The target is a phosphotransferase family protein from Staphylococcus.

Target sequence: IETGEVVTAQHWKNGRELSFKEMHQKRVAQLLKKIHNSKTLLNMLKRMEMEPITPTIMLRKINASLSREVLTHHVVRKALTYLEEHLPILDSRFFTVVHGDVNHNNWLLSDRDELYLVDWEGAMIADPAIDIGMLLSNYVPEQQWSEWLNIYGANDTIELQKRMKWYTVIQSIGMVQWYEEQKRYKDMNTWLKFLNEVMTNNAFI

Starting antibody Fv, numbered sequentially along each chain: VH: QVQLKESGPGLVAPSQSLSITCTVSGFSLTKYVVNWIRQPPGKGLEWLGMIEKNGETFYNSALKSRLSITKDNSKSQVFLKMNSLQTDDTARYYCAREMGGYLESDILDYWGQGTLVTVSA VL: DIQMTQTTSSLSASLGDRVTISCRASHDILDNVNWYQQKPDGTLKLLIYYASKLQSGVPSRFSGSGSGTDYSLTISNLEQEDVATYFCQQFFKVPFTFGGGTKLEIK

The two are predicted to dock like this:
């Protein structure tokens, strides 16, 4: 959601989160494009003195945070090697506002049928492929990616798909670590399965 | 030609320490990971641990307090040490190499012939 | 730890037979399973990795299948040289546990 728009508590009492299956809708792609292109949101993050988050910084942070327990998993160690060997080299001058947590629970549909994106704690100045990749890999069948990207306003290039995959992998490792720390092992195993699918095939759901 | 050969003491007394050397040839320990596995007589295989390319180690949790795996990259040698031996540590001890590349890690493509270690008074 | 169970400890078959050796994991291991052959002299050889991929130099009469918790090794057209003990091993999570083994004999 844009920062300058306030919705009353009564407005949201009668709304709901998007379901998993609703995430492929055109309006999700349209809102995400609007967010990524927002100069207002970018300027707000710059006033908060946020530094751009590069793939190098992301990799350094994940390597520093991973527990020994998470490292016992084959797919995690395989994924870390992949991240090192395929590190994107990017010009941070073209980074945008990125939400950083585009799961369906953060998309609210009001009782007036208005769509909002909430929970901006993870917002960063970074490559928009971070949000795009996570959304497509979790919610959109691969054969529909080109259509979704066209609605979003991006070309479905091999270069973009490689960046999306890289970010999807590193975020998936982060989710494995998060749920291991919370001792939520069922959720951790779900993310291990997802990570395995991304590493071997871009299989959905 | 990829080869691994275990060299150990043969007979060891209970409560003593076991030291086994795996000497490798045909590949570099900076590029490939070596695992240790044992097999008690007439029994199945038990994974003991591994040492990663960068020297980080992972051990079977049941044996972790007694195991130490180290290596010397320049000598092409991997070392297994096990403390506080008991008679049920009698086994054939194998070293084995993982496949190269990040997609095929943790898959043991070449094995040594194994060395029998008997723990007996 | 992940337990790997091979319920059949020994198996007897005739030359030319098709045999299937089963392996069950206590948890979903995402096809992270290897199959090894141990000859009577104790030598070990990788046959199948990632549940179904045939290792270089292994005869095509060996195949692997399965998913989730249930995996199998199939030997078609059994030959005398296939007398061995066959082990599955999971590599999903440390410790990389083995099944108990299935000893194959020719009648």
């Amino acid at each position: 959601i844009e920062t300058g728009e306030v919705v009353t508590a009564q407005h949201w009492k009668n709304g709901r989160e998007l379901s998993f299956k609703e995430m492929h809708q055109k309006r999700v792609a349209q809102l995400l494009k609007k967010i990524h292109n927002s100069k207002t949101l970018l300027n707000m993050l710059k006033r908060m003195e946020m530094e751009p988050i590069t793939p190098t910084i992301m990799l350094r942070k994940i390597n520093a945070s991973l527990s020994r327990e998470v490292l016992t998993h084959h797919v995690v160690r395989k994924a870390l090697t992949y991240l090192e060997e395929h590190l994107p080299i990017l010009d941070s001058r073209f980074f945008t506002v990125v939400h950083g947590d585009v799961n369906h629970n953060n998309w609210l549909l009001s009782d007036r049928d208005e769509l909002y994106l909430v929970d901006w704690e993870g917002a960063m100045i970074a490559d928009p492929a971070i949000d795009i990749g996570m959304l497509l890999s979790n919610y959109v069948p691969e054969q529909q990616w080109s259509e979704w990207l066209n609605i979003y306003g991006a070309n479905d290039t091999i270069e973009l798909q490689k960046r999306m995959k890289w970010y999807t992998v590193i975020q998936s490792i982060g989710m494995v670590q998060w749920y291991e720390e919370q001792k939520r092992y069922k959720d951790m195993n779900t993310w291990l399965k997802f990570l395995n699918e991304v590493m071997t095939n871009n299989a959905f759901i | 030609q990829v080869q691994l050969k275990e060299s150990g003491p043969g007979l060891v007394a209970p409560s003593q320490s076991l030291s086994i050397t795996c000497t490798v040839s045909g590949f570099s320990l900076t590029k490939y990971v070596v695992n240790w596995i044992r097999q008690p007589p007439g029994k199945g295989l038990e994974w003991l641990g591994m040492i990663e390319k960068n020297g980080e180690t992972f051990y079977n949790s049941a044996l972790k307090s007694r195991l130490s795996i180290t290596k010397d990259n320049s000598k092409s040698q991997v070392f297994l040490k096990m403390n506080s031996l008991q008679t049920d540590d009698t086994a054939r001890y194998y070293c084995a190499r993982e496949m190269g590349g990040y997609l095929e890690s943790d898959i043991l493509d070449y094995w040594g012939q194994g060395t029998l270690v008997t723990v007996s008074a | 730890d992940i337990q790997m169970t091979q319920t059949t400890s020994s198996l007897s078959a005739s030359l030319g037979d098709r045999v299937t050796i089963s392996c069950r994991a206590s948890h979903d291991i995402l096809d992270n399973v290897n199959w090894y052959q141990q000859k009577p002299d104790g030598t070990l050889k990788l046959l199948i990795y990632y549940a179904s991929k045939l290792q270089s130099g292994v005869p095509s009469r060996f195949s692997g299948s399965g998913s989730g918790t249930d995996y199998s090794l199939t030997i078609s057209n059994l030959e005398q040289e296939d007398v061995a003990t066959y082990f599955c091993q999971q590599f999903f999570k440390v410790p990389f546990t083995f099944g108990g083994g299935t000893k194959l004999e020719i009648k």

All structures and binding outcomes here are computed predictions, and none has been measured.

The first candidate combines light-chain L30→Y and F92→L, and predicted binding is much weaker. Originally, L30 lies against target K193 and N196, while F92 rests on target H73 and forms a backbone hydrogen bond with H74. The mutant cannot be placed reliably, so the responsible mutation is unclear. The starting antibody remains the working design.

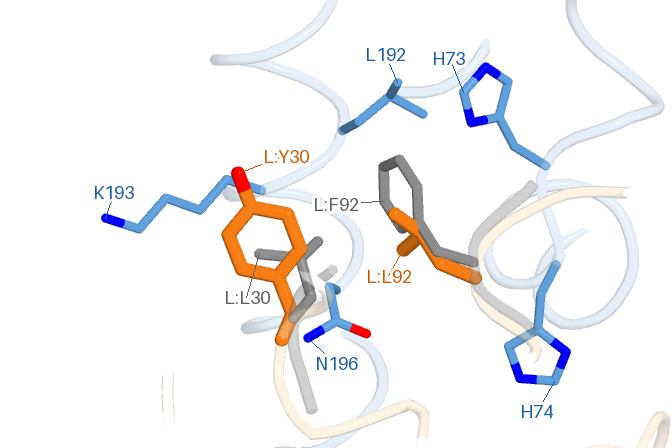
Light-chain L30→Y and F92→L near target H73, H74, K193 and N196, with old side chains gray, new ones orange and target residues blue. The close-ups each come from a single predicted structure, whose polar contacts are dashed; the text follows the consensus of the predictions, so the two can differ.

Light-chain F91→Q, K93→L and V94→N together rank far lower. These CDR-L3 residues hold adjoining target positions: F91 contacts H74, K93 touches H73 and forms a salt bridge with E69, and V94 meets T72 through packing and a backbone hydrogen bond. Leucine cannot replace the lysine's charge, which may contribute, but no dependable pose emerges.

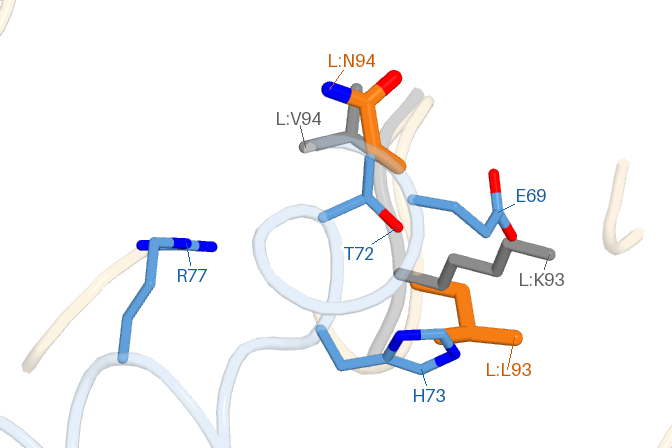
Light-chain K93→L and V94→N, overlaid on the earlier pose, near target E69, T72 and H73.

Heavy-chain Y102→V with light-chain F96→Q brings a large predicted loss. The CDR-H3 tyrosine spreads across target T81, Y82, E85 and H86, whereas valine reaches only Y82. Light-chain position 96 is peripheral before and after, so shortening the heavy-chain residue is the likelier cause.

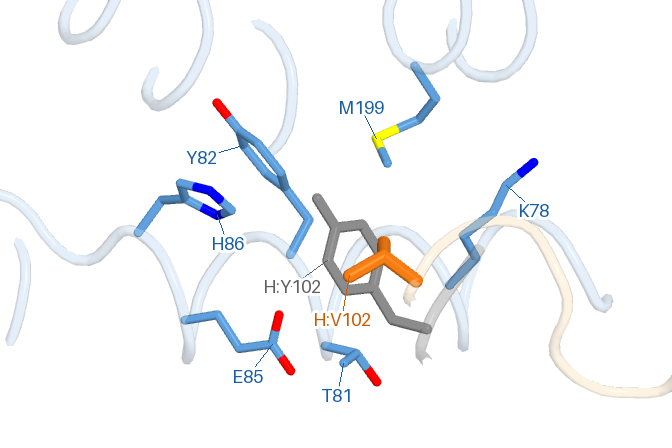
Heavy-chain Y102→V beside target T81, Y82, E85 and H86.

Combining heavy-chain F58→L and S105→N with light-chain F96→L is expected to hurt considerably. F58, in CDR-H2, leans on target R68 and L71, while the other two only graze the target. Its flat ring may matter, although the mutant's position is too uncertain to tell.

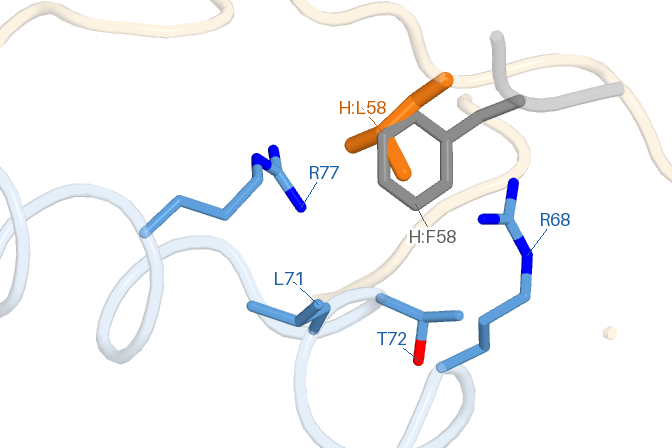
Heavy-chain F58→L near target R68 and L71.

A candidate carrying heavy-chain L103→Y and L108→I outperforms the working design in silico, and both mutations are retained. Tyrosine, like leucine, contacts target K78, and position 108 stays off the interface. A ring may cover the lysine's aliphatic stem better, but the contacts do not explain the gain, and heavy-chain Y102 even loses touch with target Y82.

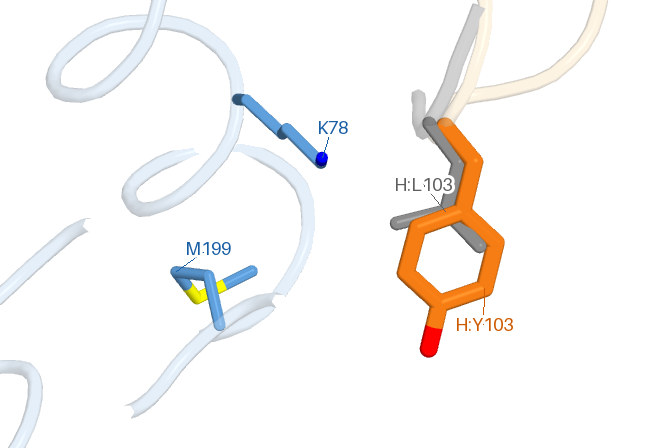
Heavy-chain L103→Y with target K78 and M199.

With heavy-chain Y102→F and light-chain Y50→F, predicted binding falls sharply. Each mutation removes a hydroxyl. F102 keeps target T81 but exchanges the polar E85 and H86 for Y82 and M199, while F50 gives up the hydrogen bonds to target H74 and K78. Either change could contribute.

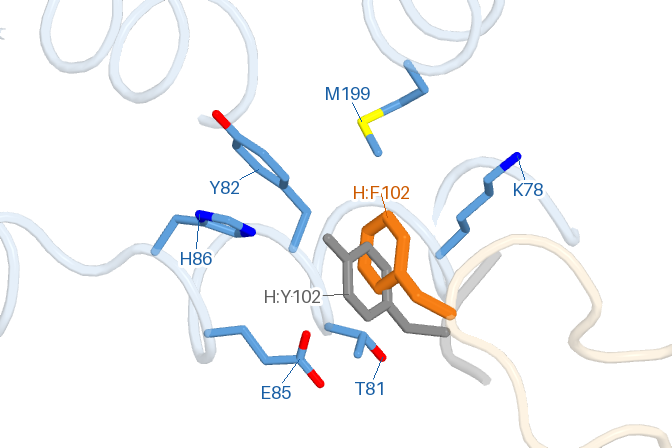
Heavy-chain Y102→F among target T81, Y82, E85, H86 and M199.

Heavy-chain Y102→K paired with light-chain N32→S ranks higher and becomes the working design. Lysine trades the ring's broad contact for a salt bridge with target E85, while serine, like asparagine, only brushes target H74. Heavy-chain Y103 now also meets target Y82, and light-chain Y50 settles against H74. The charge pair plausibly helps, and valine and phenylalanine could not offer it, though its effect is not isolated.

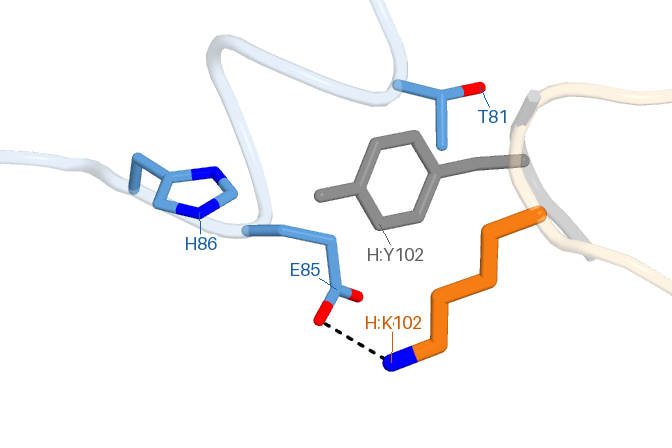
Heavy-chain Y102→K beside target T81, E85 and H86.

Light-chain Y50→F and F91→Y give a predicted loss. Y91 preserves the contact with target H74, but F50 leaves H74 and K78 for T200, forfeiting the tyrosine's hydrogen bonds. Heavy-chain Y103 gains a hydrogen bond to target H86, yet the candidate still falls short, and neither mutation can be singled out.

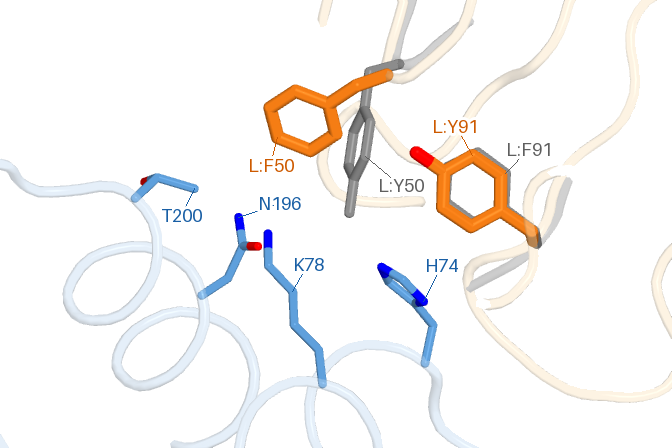
Light-chain Y50→F and F91→Y near target H74, K78 and T200.

Predicted binding is far weaker for heavy-chain D106→T with light-chain V94→D. D106 normally hydrogen-bonds to target H74 and forms a salt bridge with R77, a charge pairing that neutral threonine cannot make. Aspartate at light-chain 94 puts a charge where valine fits against target T72. Both are plausible liabilities, but no reliable complex is obtained.

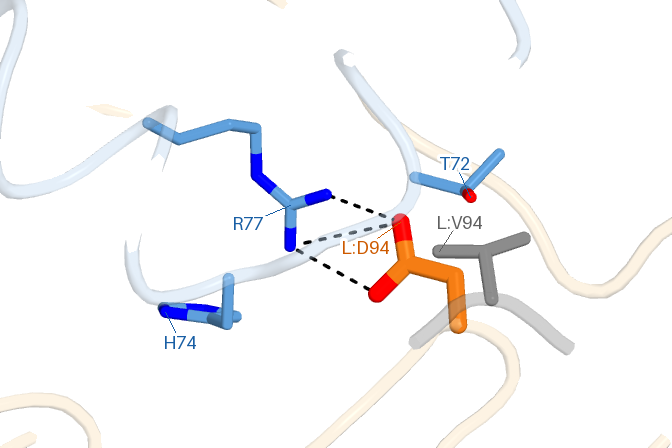
Light-chain V94→D near target T72, H74 and R77.

Heavy-chain E56→N, E98→A and D109→A together are expected to help, and all three enter the working design. N56 surrenders the glutamate's salt bridge with target R68, and the other two positions make no lasting target contact in either form. Heavy-chain Y103 extends onto target T81. The contacts hardly account for the gain; removing acidic groups in CDR-H3 may alter how the loop sits.

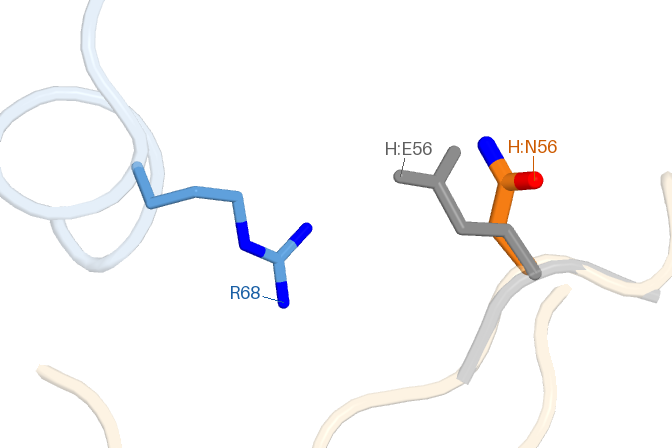
Heavy-chain E56→N beside target R68.

The candidate with light-chain K93→R and F96→P underperforms in silico. Arginine still lies against target T72 and H73 but misses the salt bridge with E69, suggesting that positive charge alone is insufficient. Proline loses a marginal contact with target R77 and may also constrain the loop.

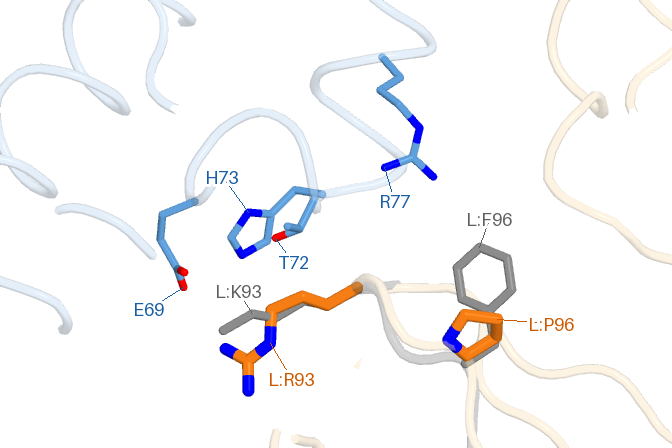
Light-chain K93→R and F96→P near target E69, T72, H73 and R77.

Reverting two heavy-chain positions, Y103→L and A109→D, alongside light-chain S32→D produces a large predicted loss. The antibody shifts on the target, and position 103 leaves K78, T81 and Y82 for K193, F194 and E197. Light-chain D32 hydrogen-bonds to target N189 and pairs with K193, light-chain Y50 leaves target H74, and heavy-chain D109 stays out of contact. The new interactions apparently cannot replace the earlier fit.

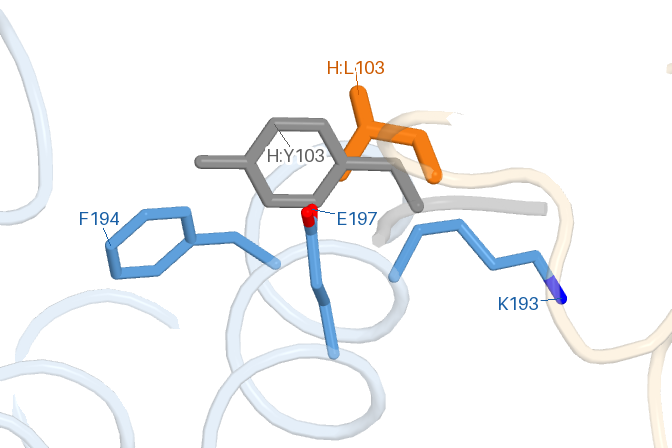
Heavy-chain Y103→L, with the old binder overlaid on the new pose, near target K193, F194 and E197.

Heavy-chain N54→G with light-chain S52→K leaves predicted binding essentially unchanged. Neither position engages the target consistently before or after, which fits that result. The working design stands.

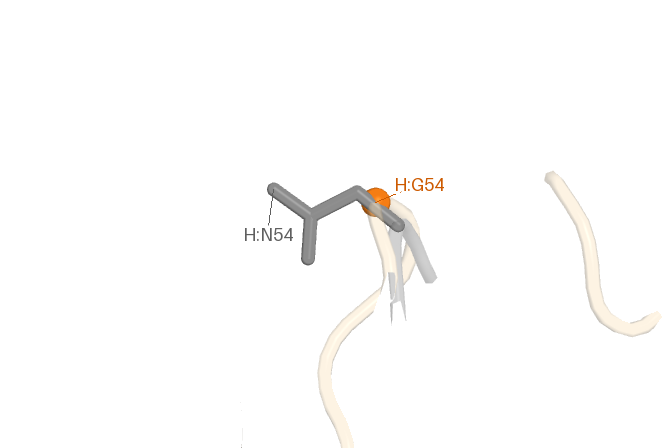
Heavy-chain N54→G, with no target residue near enough to draw.

Heavy-chain Y103→R and light-chain F96→L rank lower. Arginine keeps target K78 and Y82 but loses T81, and it brings a positive charge near the lysine, probably a poorer match than a neutral ring. L96 loses only a faint contact with target R77.

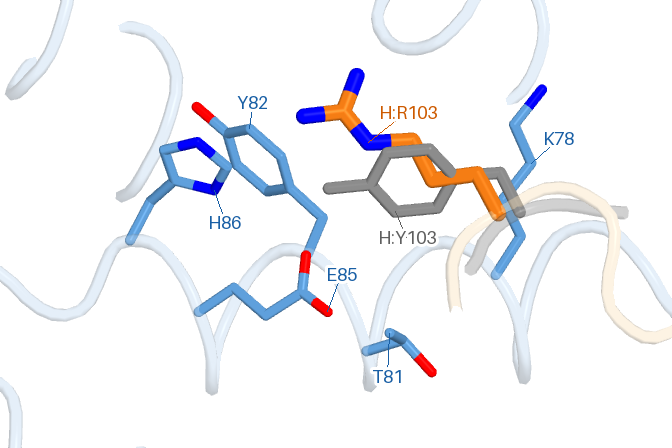
Heavy-chain Y103→R beside target K78, T81 and Y82.

Heavy-chain Y103→V, joined by light-chain Y50→L and V94→N, is expected to hurt. The short valine retains target K78 and T81 but not Y82, and L50 loses target H74. N94 preserves the interactions with target T72 and adds a hydrogen bond to R77, so reduced packing elsewhere seems the likelier explanation.

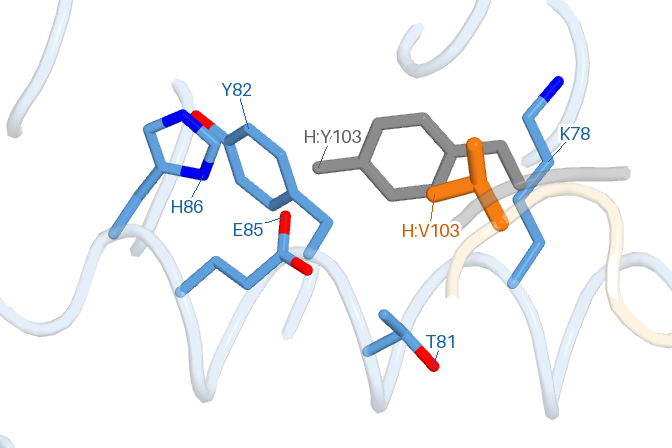
Heavy-chain Y103→V beside target K78, T81 and Y82.

Light-chain S32→R with V94→I ranks far below the working design. S32 just skims target H74, while V94 sits against target T72. Both replacements are larger and might crowd the interface, but without a trustworthy pose this remains conjecture.

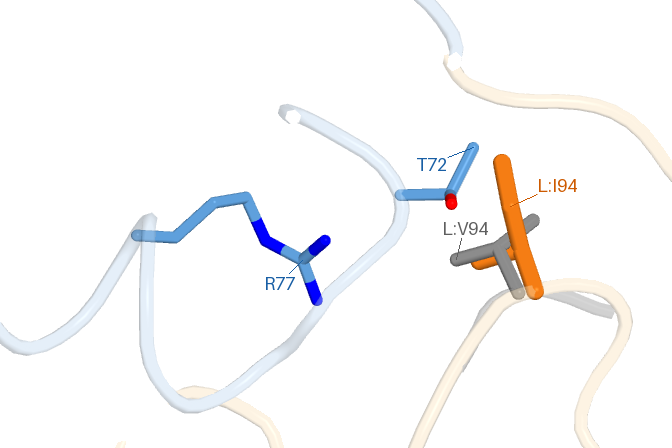
Light-chain V94→I, overlaid on the earlier pose, near target T72 and R77.

Light-chain Y50→Q and F92→Y rank about level with the working design and are not adopted. Y92 keeps both the contact with target H73 and the backbone hydrogen bond to H74. Q50 loses the tyrosine's contact with H74, so that contact may be dispensable, unless Y92 compensates.

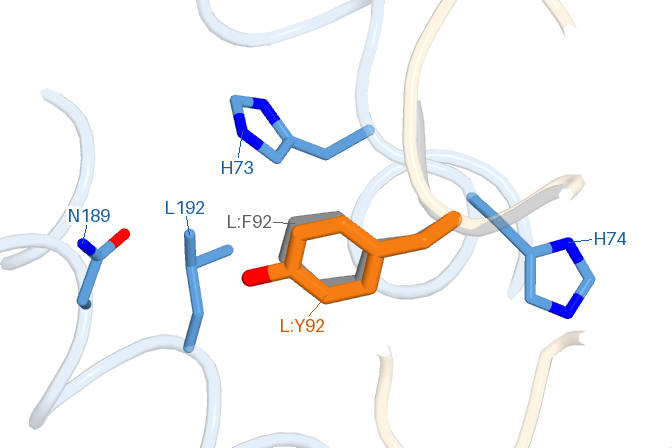
Light-chain F92→Y near target H73 and H74.

The best design overall carries heavy-chain E56→N, E98→A, Y102→K, L103→Y, L108→I and D109→A, with light-chain N32→S. It ranks far above the starting antibody, and its interface is predicted with confidence.

Final sequence: VH: QVQLKESGPGLVAPSQSLSITCTVSGFSLTKYVVNWIRQPPGKGLEWLGMIEKNGNTFYNSALKSRLSITKDNSKSQVFLKMNSLQTDDTARYYCARAMGGKYESDIIAYWGQGTLVTVSA VL: DIQMTQTTSSLSASLGDRVTISCRASHDILDSVNWYQQKPDGTLKLLIYYASKLQSGVPSRFSGSGSGTDYSLTISNLEQEDVATYFCQQFFKVPFTFGGGTKLEIK

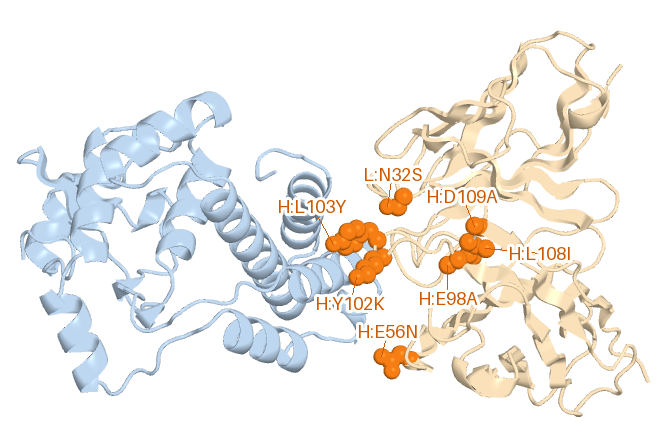
The final complex, with the target pale blue, the binder pale orange and side chains that differ from the start as orange spheres.

The predictions favor a binder that grips the target's largely helical stretch from R68 to E85 with flat rings and well-placed charges. On the heavy chain, this means lysine at 102 facing target E85, tyrosine at 103 across K78, T81 and Y82, aspartate at 106 against H74 and R77, and phenylalanine at 58 against R68 and R77. Neutral residues at heavy-chain 56, 98 and 109 are favored as a group.

On the light chain, the predictions favor aromatic residues at 91 and 92 beside target H74 and H73, lysine at 93 for E69, and a compact residue at 94 that preserves the backbone hydrogen bond to T72. Light-chain L30 adds contact with target L192, K193 and N196, while Y50 touches H74 but may be replaceable.

Since mutations always come in combination, these preferences are inferences. They argue against purely hydrophobic residues at heavy-chain 102, smaller or positive ones at heavy-chain 103, charged ones at light-chain 32, replacement of light-chain F96, and loss of the salt bridges from heavy-chain D106 and light-chain K93.